Biochemist: A tryptophan on one of the target's strands meets several hydrophobic side chains of our 67-residue minibinder. The target is a class I SAM-dependent methyltransferase from Williamsia.

Target sequence: MTDSPSPTSAPLHAQRDRADSFGSVAVAYDRYRPRYPDDVLDAVAALAGGGRVLDVGAGTGLLAEALVSRGLDVLGVEPDAEMAGVARAKGLTVEEATAESWDPAGRRFALATFANSWHWVDVDVVLPTMREILGRDGHLVLLWHATAPSGPSKDRIDAAYAASEMPGVVGPSATPSISDQLRSASWDLVDHTASSERHLTAEDWLDTAFTFSNHIVLDPVVAERLRADLTEAIGPDGLTVTAYTYWIDAWPA

Starting binder: MIVFILMDLDSQSFFIYEDEEEVEDFEEWLEENGIDVSGIPINDPYIITDTDGNVYLLIRRPLSELN

Predicted structure:
Amino acid sequence: MTDSPSPTSAPLHAQRDRADSFGSVAVAYDRYRPRYPDDVLDAVAALAGGGRVLDVGAGTGLLAEALVSRGLDVLGVEPDAEMAGVARAKGLTVEEATAESWDPAGRRFALATFANSWHWVDVDVVLPTMREILGRDGHLVLLWHATAPSGPSKDRIDAAYAASEMPGVVGPSATPSISDQLRSASWDLVDHTASSERHLTAEDWLDTAFTFSNHIVLDPVVAERLRADLTEAIGPDGLTVTAYTYWIDAWPA
Amino acid sequence: MIVFILMDLDSQSFFIYEDEEEVEDFEEWLEENGIDVSGIPINDPYIITDTDGNVYLLIRRPLSELN
Repeated sequence: MTDSPSPTSAPLHAQRDRADSFGSVAVAYDRYRPRYPDDVLDAVAALAGGGRVLDVGAGTGLLAEALVSRGLDVLGVEPDAEMAGVARAKGLTVEEATAESWDPAGRRFALATFANSWHWVDVDVVLPTMREILGRDGHLVLLWHATAPSGPSKDRIDAAYAASEMPGVVGPSATPSISDQLRSASWDLVDHTASSERHLTAEDWLDTAFTFSNHIVLDPVVAERLRADLTEAIGPDGLTVTAYTYWIDAWPA
Repeated sequence: MIVFILMDLDSQSFFIYEDEEEVEDFEEWLEENGIDVSGIPINDPYIITDTDGNVYLLIRRPLSELN
């Protein structure tokens, strides 16, 4: 049997170094990563009912900023000092902590959000804290947002990445689904999706793509060649991009 | 028809497996990697980690909900 426990088989919360890699490029992240759609932001903001919001894993504050612009009082929690620094420079209030180490200090919230961050938390630690701070009437919202080329250039872009390979999988049968995590801890939930298309120039899309952690770590010569190949694959007319948001609204049962 | 969305949670990109052949190929790939497709409920996301440590959100949805 060659199946051994490797770093990739550890629970995601134990892979903290991987989760923290974004700090070295926080300013580019804030500038180029896609913003959440307005219809999603409006729906999420409404759940707060004018109450306080906790944004866990706030990063550079992309979600927190959008909720503040909608009139909400938002506290961010972010372990990476550079990410937190960018958020604070935008006027956001952020406490530097992991979700697991953050001290509620007796505070209560109407809404807690995890935008692209729930998959990193130790659920057994974090769910009890969420129940404590939200009480019976608060909402726990989990969001994931992703984009992908979706038009005529997609196949050429895929070829440039050589991205026909399927990902390998380690241990998912031993991990309950996110809905099962919540329901087994006595949370009710409803899920939502939102999608949209937009047109981008090659430069705008590539500036975004080169903020991804798997691009940031590339040898500069490899990165330069990849960018040139992608520019050629996209062409002068740019590309169509589809954005998907999947989100869960959960509340204590 | 039930389809799959696979979101790469690091790059914030995604793949959709949405025609009959793509879905069958993806189901076979999941099963070859020890994931019981019959155990994945509709509209119930799973976290999947590949052998390189990349993290994904896997969602099964009716095709009608993508359009």

Structural biologist: That is Trp144, which touches the binder's Met7, Leu9 and Leu57. These structures, and every verdict on binding, come from computation rather than measurement.

Biochemist: Each round puts a mutation into the best design so far. What does Gln12Ser do?

Structural biologist: It is predicted to bind more weakly. The binder's Gln12 hydrogen-bonds to target Arg33 and the backbone of His145, and its main chain pairs with Thr147. Serine keeps the Arg33 and Thr147 bonds but loses His145, probably because it is too short. A new salt bridge from binder Asp10 to target Arg18 does not compensate.

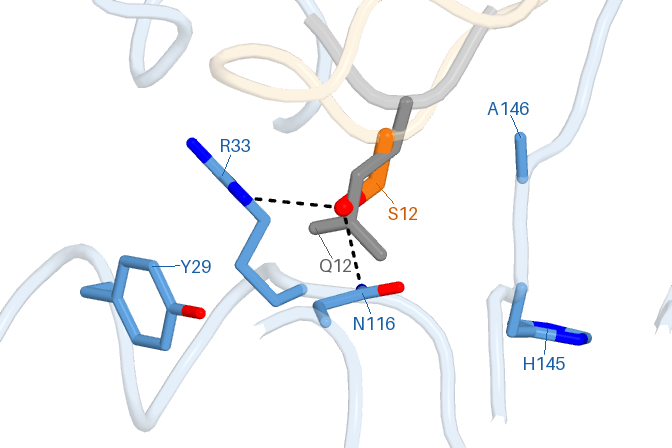
Gln12Ser near target Arg33 and His145, with the old side chain gray, the new one orange and target residues blue. Dashes in these pictures mark polar contacts in a single prediction; the text goes by what most predictions agree on, which may be fewer bonds.

Biochemist: What about Asp10Gly, in the nearby loop?

Structural biologist: Computed binding stays about the same. Aspartate hydrogen-bonds to target Ser213, whereas glycine makes a backbone hydrogen bond to Arg33. One may offset the other, but we keep aspartate.

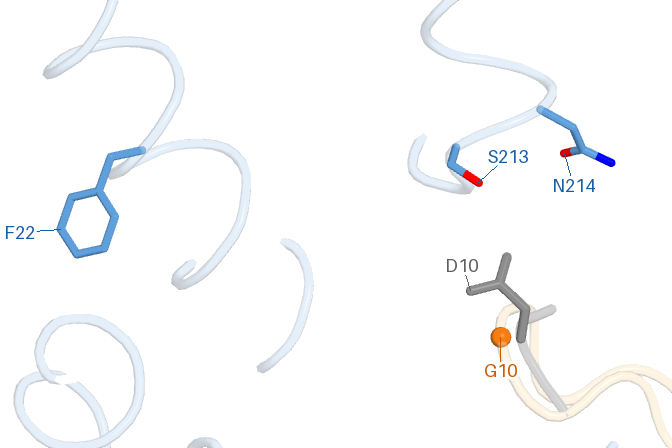
Asp10Gly with target Phe22, Ser213 and Asn214.

Biochemist: How does another loop mutation, Asp44Pro, fare?

Structural biologist: It comes out ahead in the prediction and is carried forward. Asp44 hydrogen-bonds to target Ser177 and Ser179, but sits close to the like charge of Asp180. Proline only grazes the serines, so relief from repulsion plausibly outweighs the lost bonds. Binder Arg61 and Leu66 also gain contacts with target Thr193.

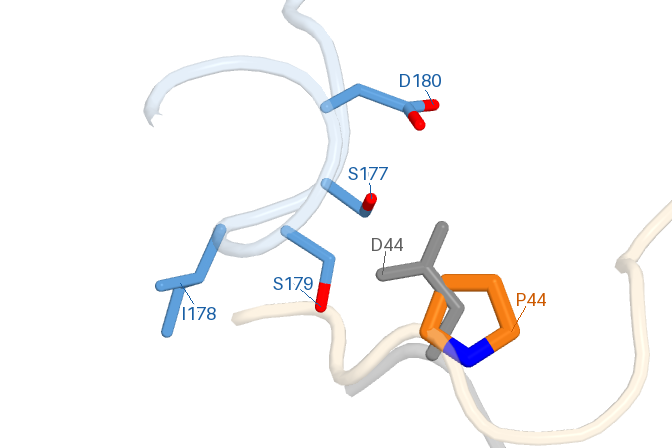
Asp44Pro beside target Ser177, Ser179 and Asp180.

Biochemist: With that proline in place, what does Tyr46Gln do?

Structural biologist: This is predicted to improve binding, and it joins the best design so far. Tyrosine, on the binder's third strand, simply rests against target Ser177. Glutamine keeps that contact and adds a hydrogen bond to the Thr175 backbone, so a flexible amide seems to suit this loop. Nearby packing also shifts, with binder Trp29 and Asn33 reaching target Pro172.

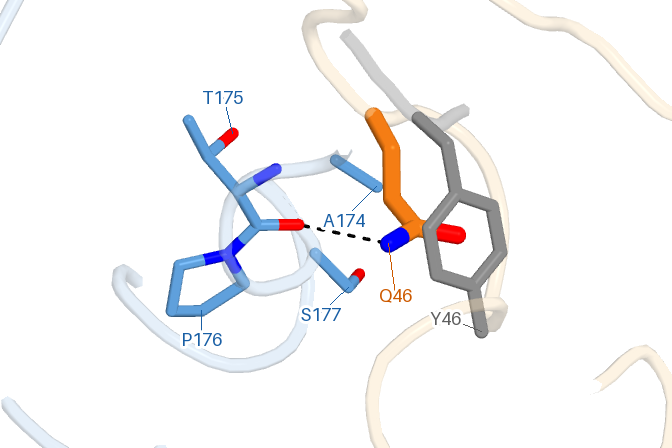
Tyr46Gln along the target loop from Ala174 to Ser177.

Biochemist: And Asn43Asp?

Structural biologist: Computed binding goes down sharply. The binder's Asn43 hydrogen-bonds to target Asp180 and, through its backbone, to Ser177. Aspartate loses both and ends up just brushing Asp191 and Tyr246. Replacing a hydrogen-bond donor with a negative charge beside Asp180 probably pushes the loop away.

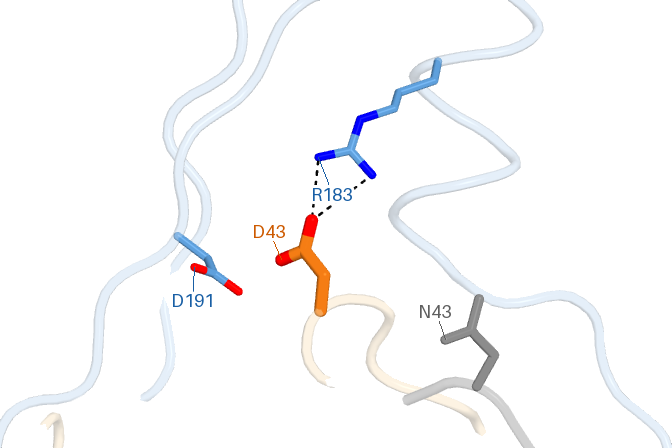
Asn43Asp with target Arg183 and Asp191, the old binder overlaid on the new pose.

Biochemist: What happens with Thr51Met, in the loop after the third strand?

Structural biologist: It comes out behind in the prediction. Thr51 bonds to the backbone of target Val170 through both its main chain and its hydroxyl, and lies against Gly171. Methionine has no hydroxyl and makes only a main-chain bond to Gly171. Binder Trp29 and Asn33 also lose target Pro172, suggesting that threonine helps position this loop.

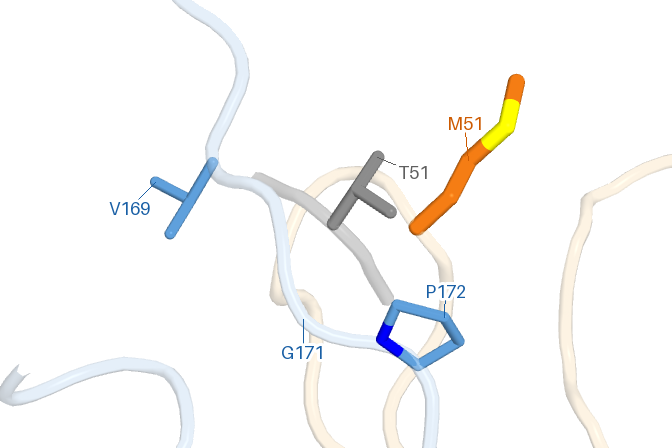
Thr51Met near target Val169, Gly171 and Pro172, the old binder overlaid on the new pose.

Biochemist: What is the outcome for Pro45Gly?

Structural biologist: The mutation is predicted to impair binding. Both residues pair with the main chain of target Ile178, but only proline packs against Tyr246. Glycine may also loosen the binder's loop, which would fit the loss of Asn43's backbone bond to target Ser177.

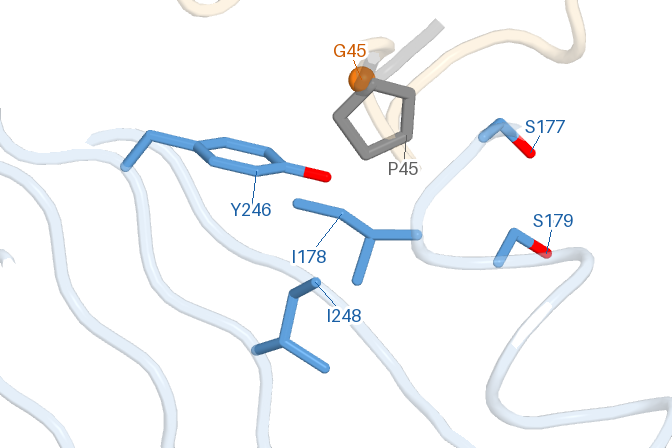
Pro45Gly with target Ser177, Ile178 and Tyr246.

Biochemist: How about Ile59Leu, on the fourth strand?

Structural biologist: That design is predicted to bind more tightly, so leucine stays. Either side chain packs against target Tyr246, and the local contact does not explain the gain. Leucine's different branching may let its neighbours settle differently: binder Glu65 gains contacts with target Thr193 and Tyr244, while Ile16 and Leu66 lose some of theirs.

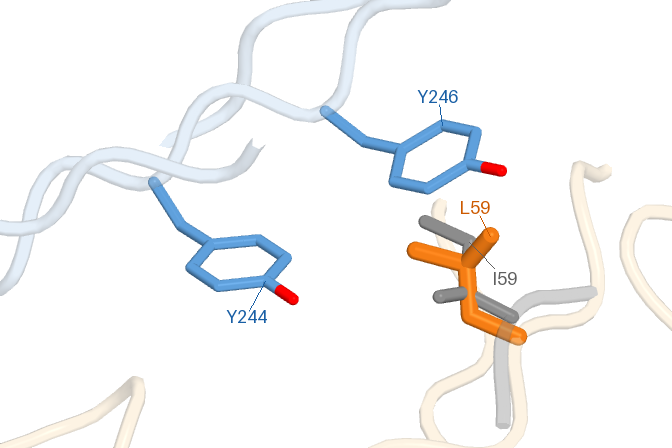
Ile59Leu beside target Tyr244 and Tyr246.

Biochemist: What does Asp52Asn do to that design?

Structural biologist: Computed binding goes down. Both residues only skim the target loop around Gly168, so direct contacts offer little explanation. The cost may be indirect, since binder Trp29, Asn33 and Ile48 lose their packing on target Val169, Pro172 and Ala174, respectively.

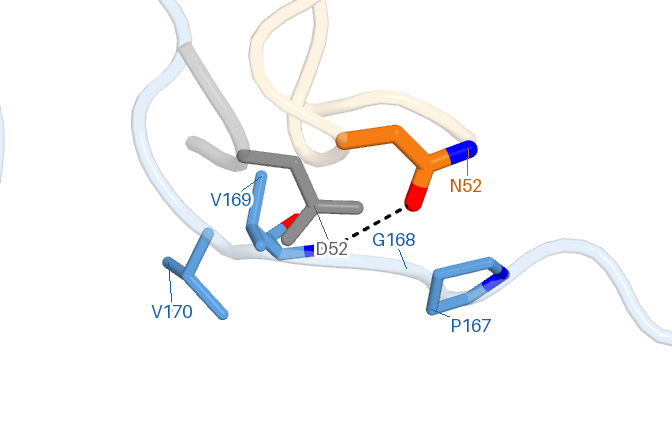
Asp52Asn near the target loop from Pro167 to Val170.

Biochemist: And Ile48Leu, on the third strand?

Structural biologist: The prediction is essentially unchanged, and isoleucine remains. It touches target Pro172 and Ala174, while leucine keeps only Ala174. Binder Thr49 loses a hydrogen bond to target Ser173, and Asn33 gains contact with Gly171. Either hydrophobic shape seems acceptable here.

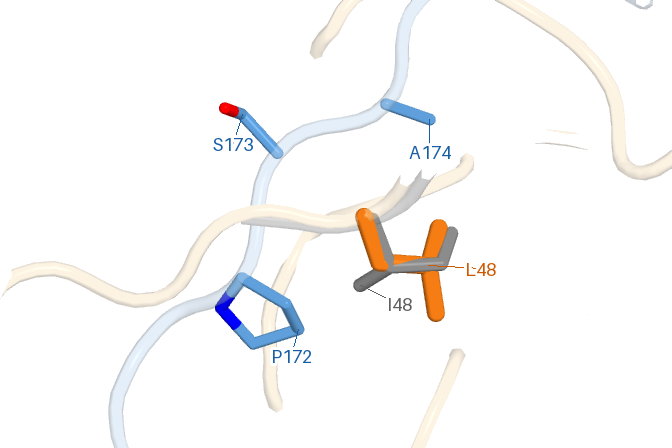
Ile48Leu with target Pro172, Ser173 and Ala174.

Biochemist: Met7 lies against the tryptophan. What comes of Met7Phe?

Structural biologist: It is predicted to bind more weakly. Methionine fits among target Trp144, Ala146 and Tyr244, and phenylalanine keeps these while adding His145. Yet binder Asn33, Ile48 and Thr49 lose contacts along the target's Pro172 to Ala174 stretch. The rigid ring may shift the binder where a flexible chain can adapt.

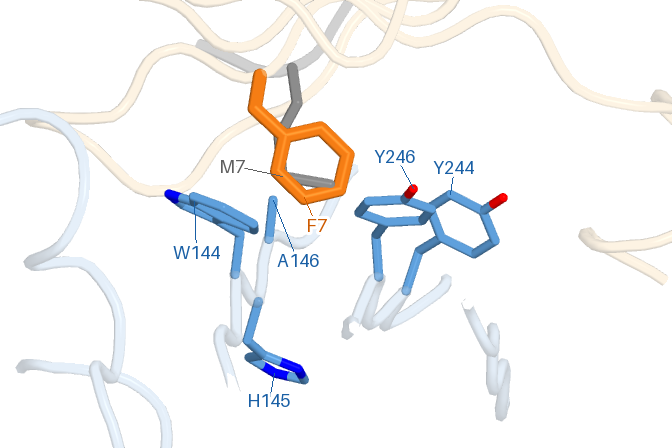
Met7Phe among target Trp144, His145, Ala146 and Tyr244.

Biochemist: What about Asn67Ala, at the binder's C-terminus?

Structural biologist: Computed binding hardly moves. Both residues make only glancing contact with target Ser195, so this side chain probably contributes little. Asparagine stays.

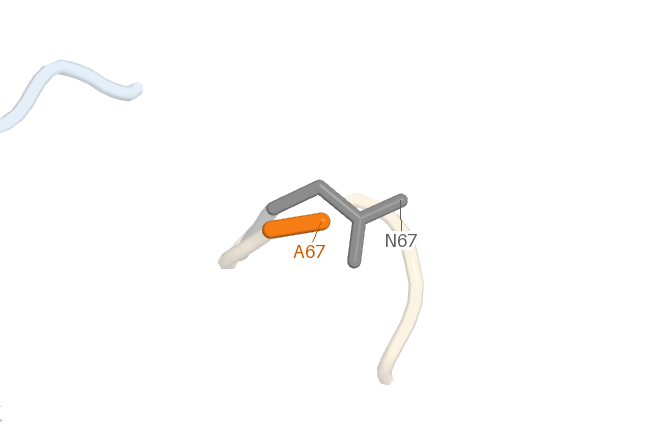
Asn67Ala, with no target residue close enough to be drawn.

Biochemist: Back on the second strand, how does Gln12Glu fare?

Structural biologist: It comes out behind in the prediction. Glutamate forms a salt bridge with target Arg33 and keeps the main-chain pairing with Thr147, but gives up packing on Pro34 and the bond to the His145 backbone. Serine loses that bond too, suggesting that the position needs both glutamine's reach and its hydrogen-bond donor.

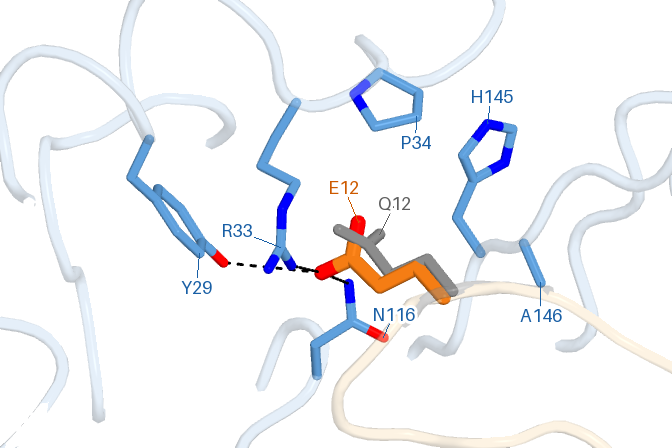
Gln12Glu with target Arg33, Pro34 and His145.

Biochemist: What does Thr51Gln give?

Structural biologist: It is predicted to impair binding. Glutamine touches target Val170 but loses threonine's hydrogen bonds to it, pairing its main chain with Gly171 as methionine does. Binder Trp29 again loses target Pro172. Polarity alone seems insufficient in a longer side chain.

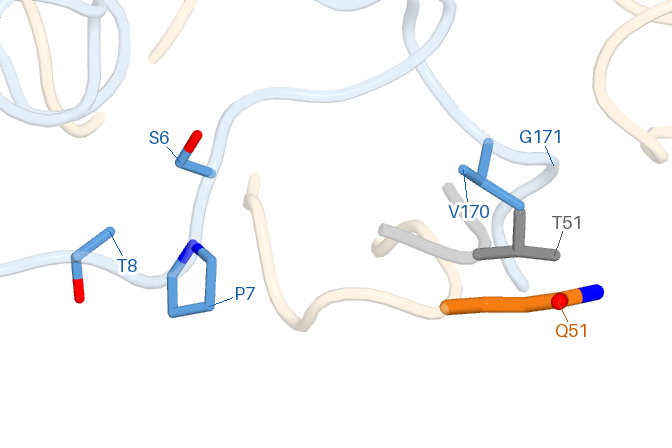
Thr51Gln near target Pro7, Thr8, Val170 and Gly171.

Biochemist: And Arg61Met, on the fourth strand?

Structural biologist: That design is predicted to bind much more weakly. Arg61 forms a salt bridge with target Asp191, whereas neutral methionine scarcely reaches Thr193. Binder Asn43 also loses its bond to target Asp180, and Glu65 its packing on Thr193. The charge pair probably anchors this side of the interface.

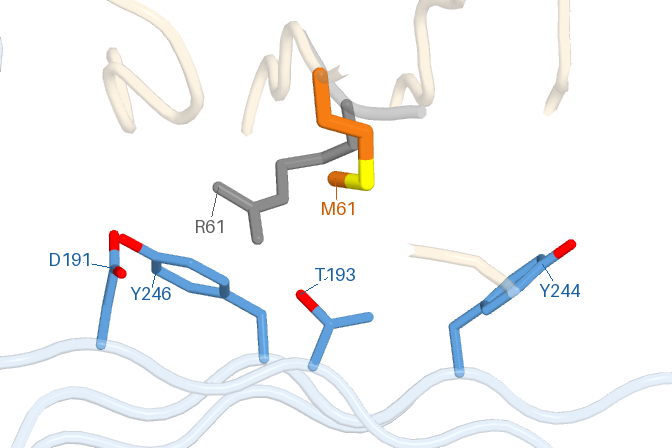
Arg61Met with target Asp191, Thr193 and Tyr246.

Biochemist: What happens with Leu57Trp, on the same strand?

Structural biologist: It comes out far behind in the prediction. Leucine packs against target Trp144, but the mutant has no reliably predicted pose, so its contacts cannot be read. A reasonable guess is that the indole ring is too bulky for the space.

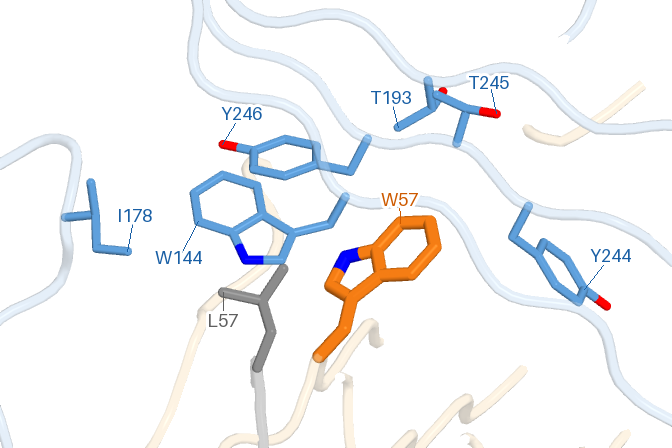
Leu57Trp with target Trp144, Ile178, Tyr244 and Tyr246.

Biochemist: How does Thr51Ile turn out?

Structural biologist: Computed binding goes down. Isoleucine is branched like threonine, keeps the main-chain bond to target Val170 and packs on Pro172, but cannot make the side-chain bond. Binder Trp29 and Asn33 lose their hold on that loop. Methionine, glutamine and isoleucine all lack the small hydroxyl-bearing side chain, which is the likely common cause.

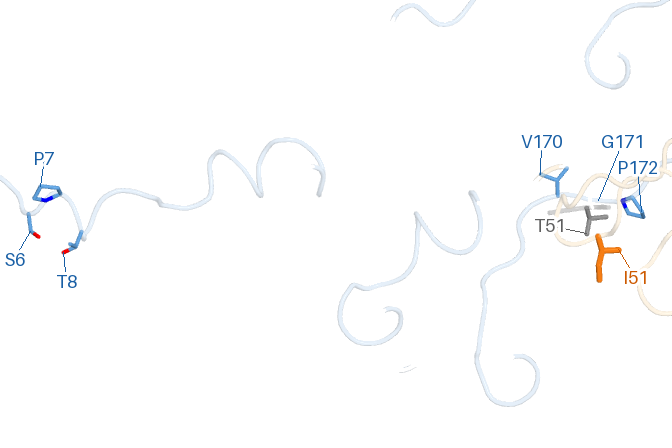
Thr51Ile beside target Val170, Gly171 and Pro172.

Biochemist: Which design is best overall?

Structural biologist: The one carrying Asp44Pro, Tyr46Gln and Ile59Leu. It is predicted to bind far more tightly than the starting binder, and its modelled interface is confident.

Final binder: MIVFILMDLDSQSFFIYEDEEEVEDFEEWLEENGIDVSGIPINPPQIITDTDGNVYLLLRRPLSELN

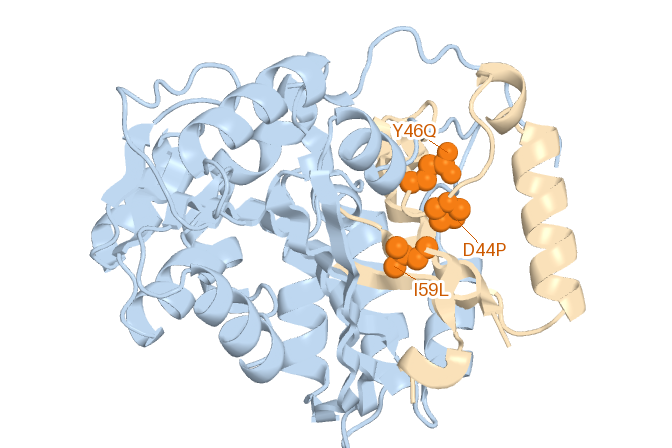
The whole final complex, with the target pale blue, the binder pale orange and side chains that differ from the start as orange spheres.

Biochemist: So what does this target want from a binder?

Structural biologist: The predictions favor moderately sized hydrophobic side chains on its aromatic strand surface: binder Met7 and Leu57 against target Trp144, and Pro45 and Leu59 against Tyr246. Aromatic rings at 7 or 57 and glycine at 45 are best avoided.

Around that surface, they favor well-placed hydrogen bonds to the target's backbone, from binder Gln12 to His145, Gln46 to Thr175 and Thr51 to Val170. Serine or glutamate at 12, and larger side chains at 51, lower computed binding.

The target's acidic residues call for a positive charge at binder position 61, facing Asp191, and neutral residues near Asp180, with asparagine at 43 and proline at 44. Aspartate is disfavored at both 43 and 44, though preferred to asparagine at 52 for unclear reasons. Positions 10, 48 and 67 tolerate the mutations tried, while the sharpest predicted losses come from a negative charge at 43, bulk at 57 and removing the charge at 61.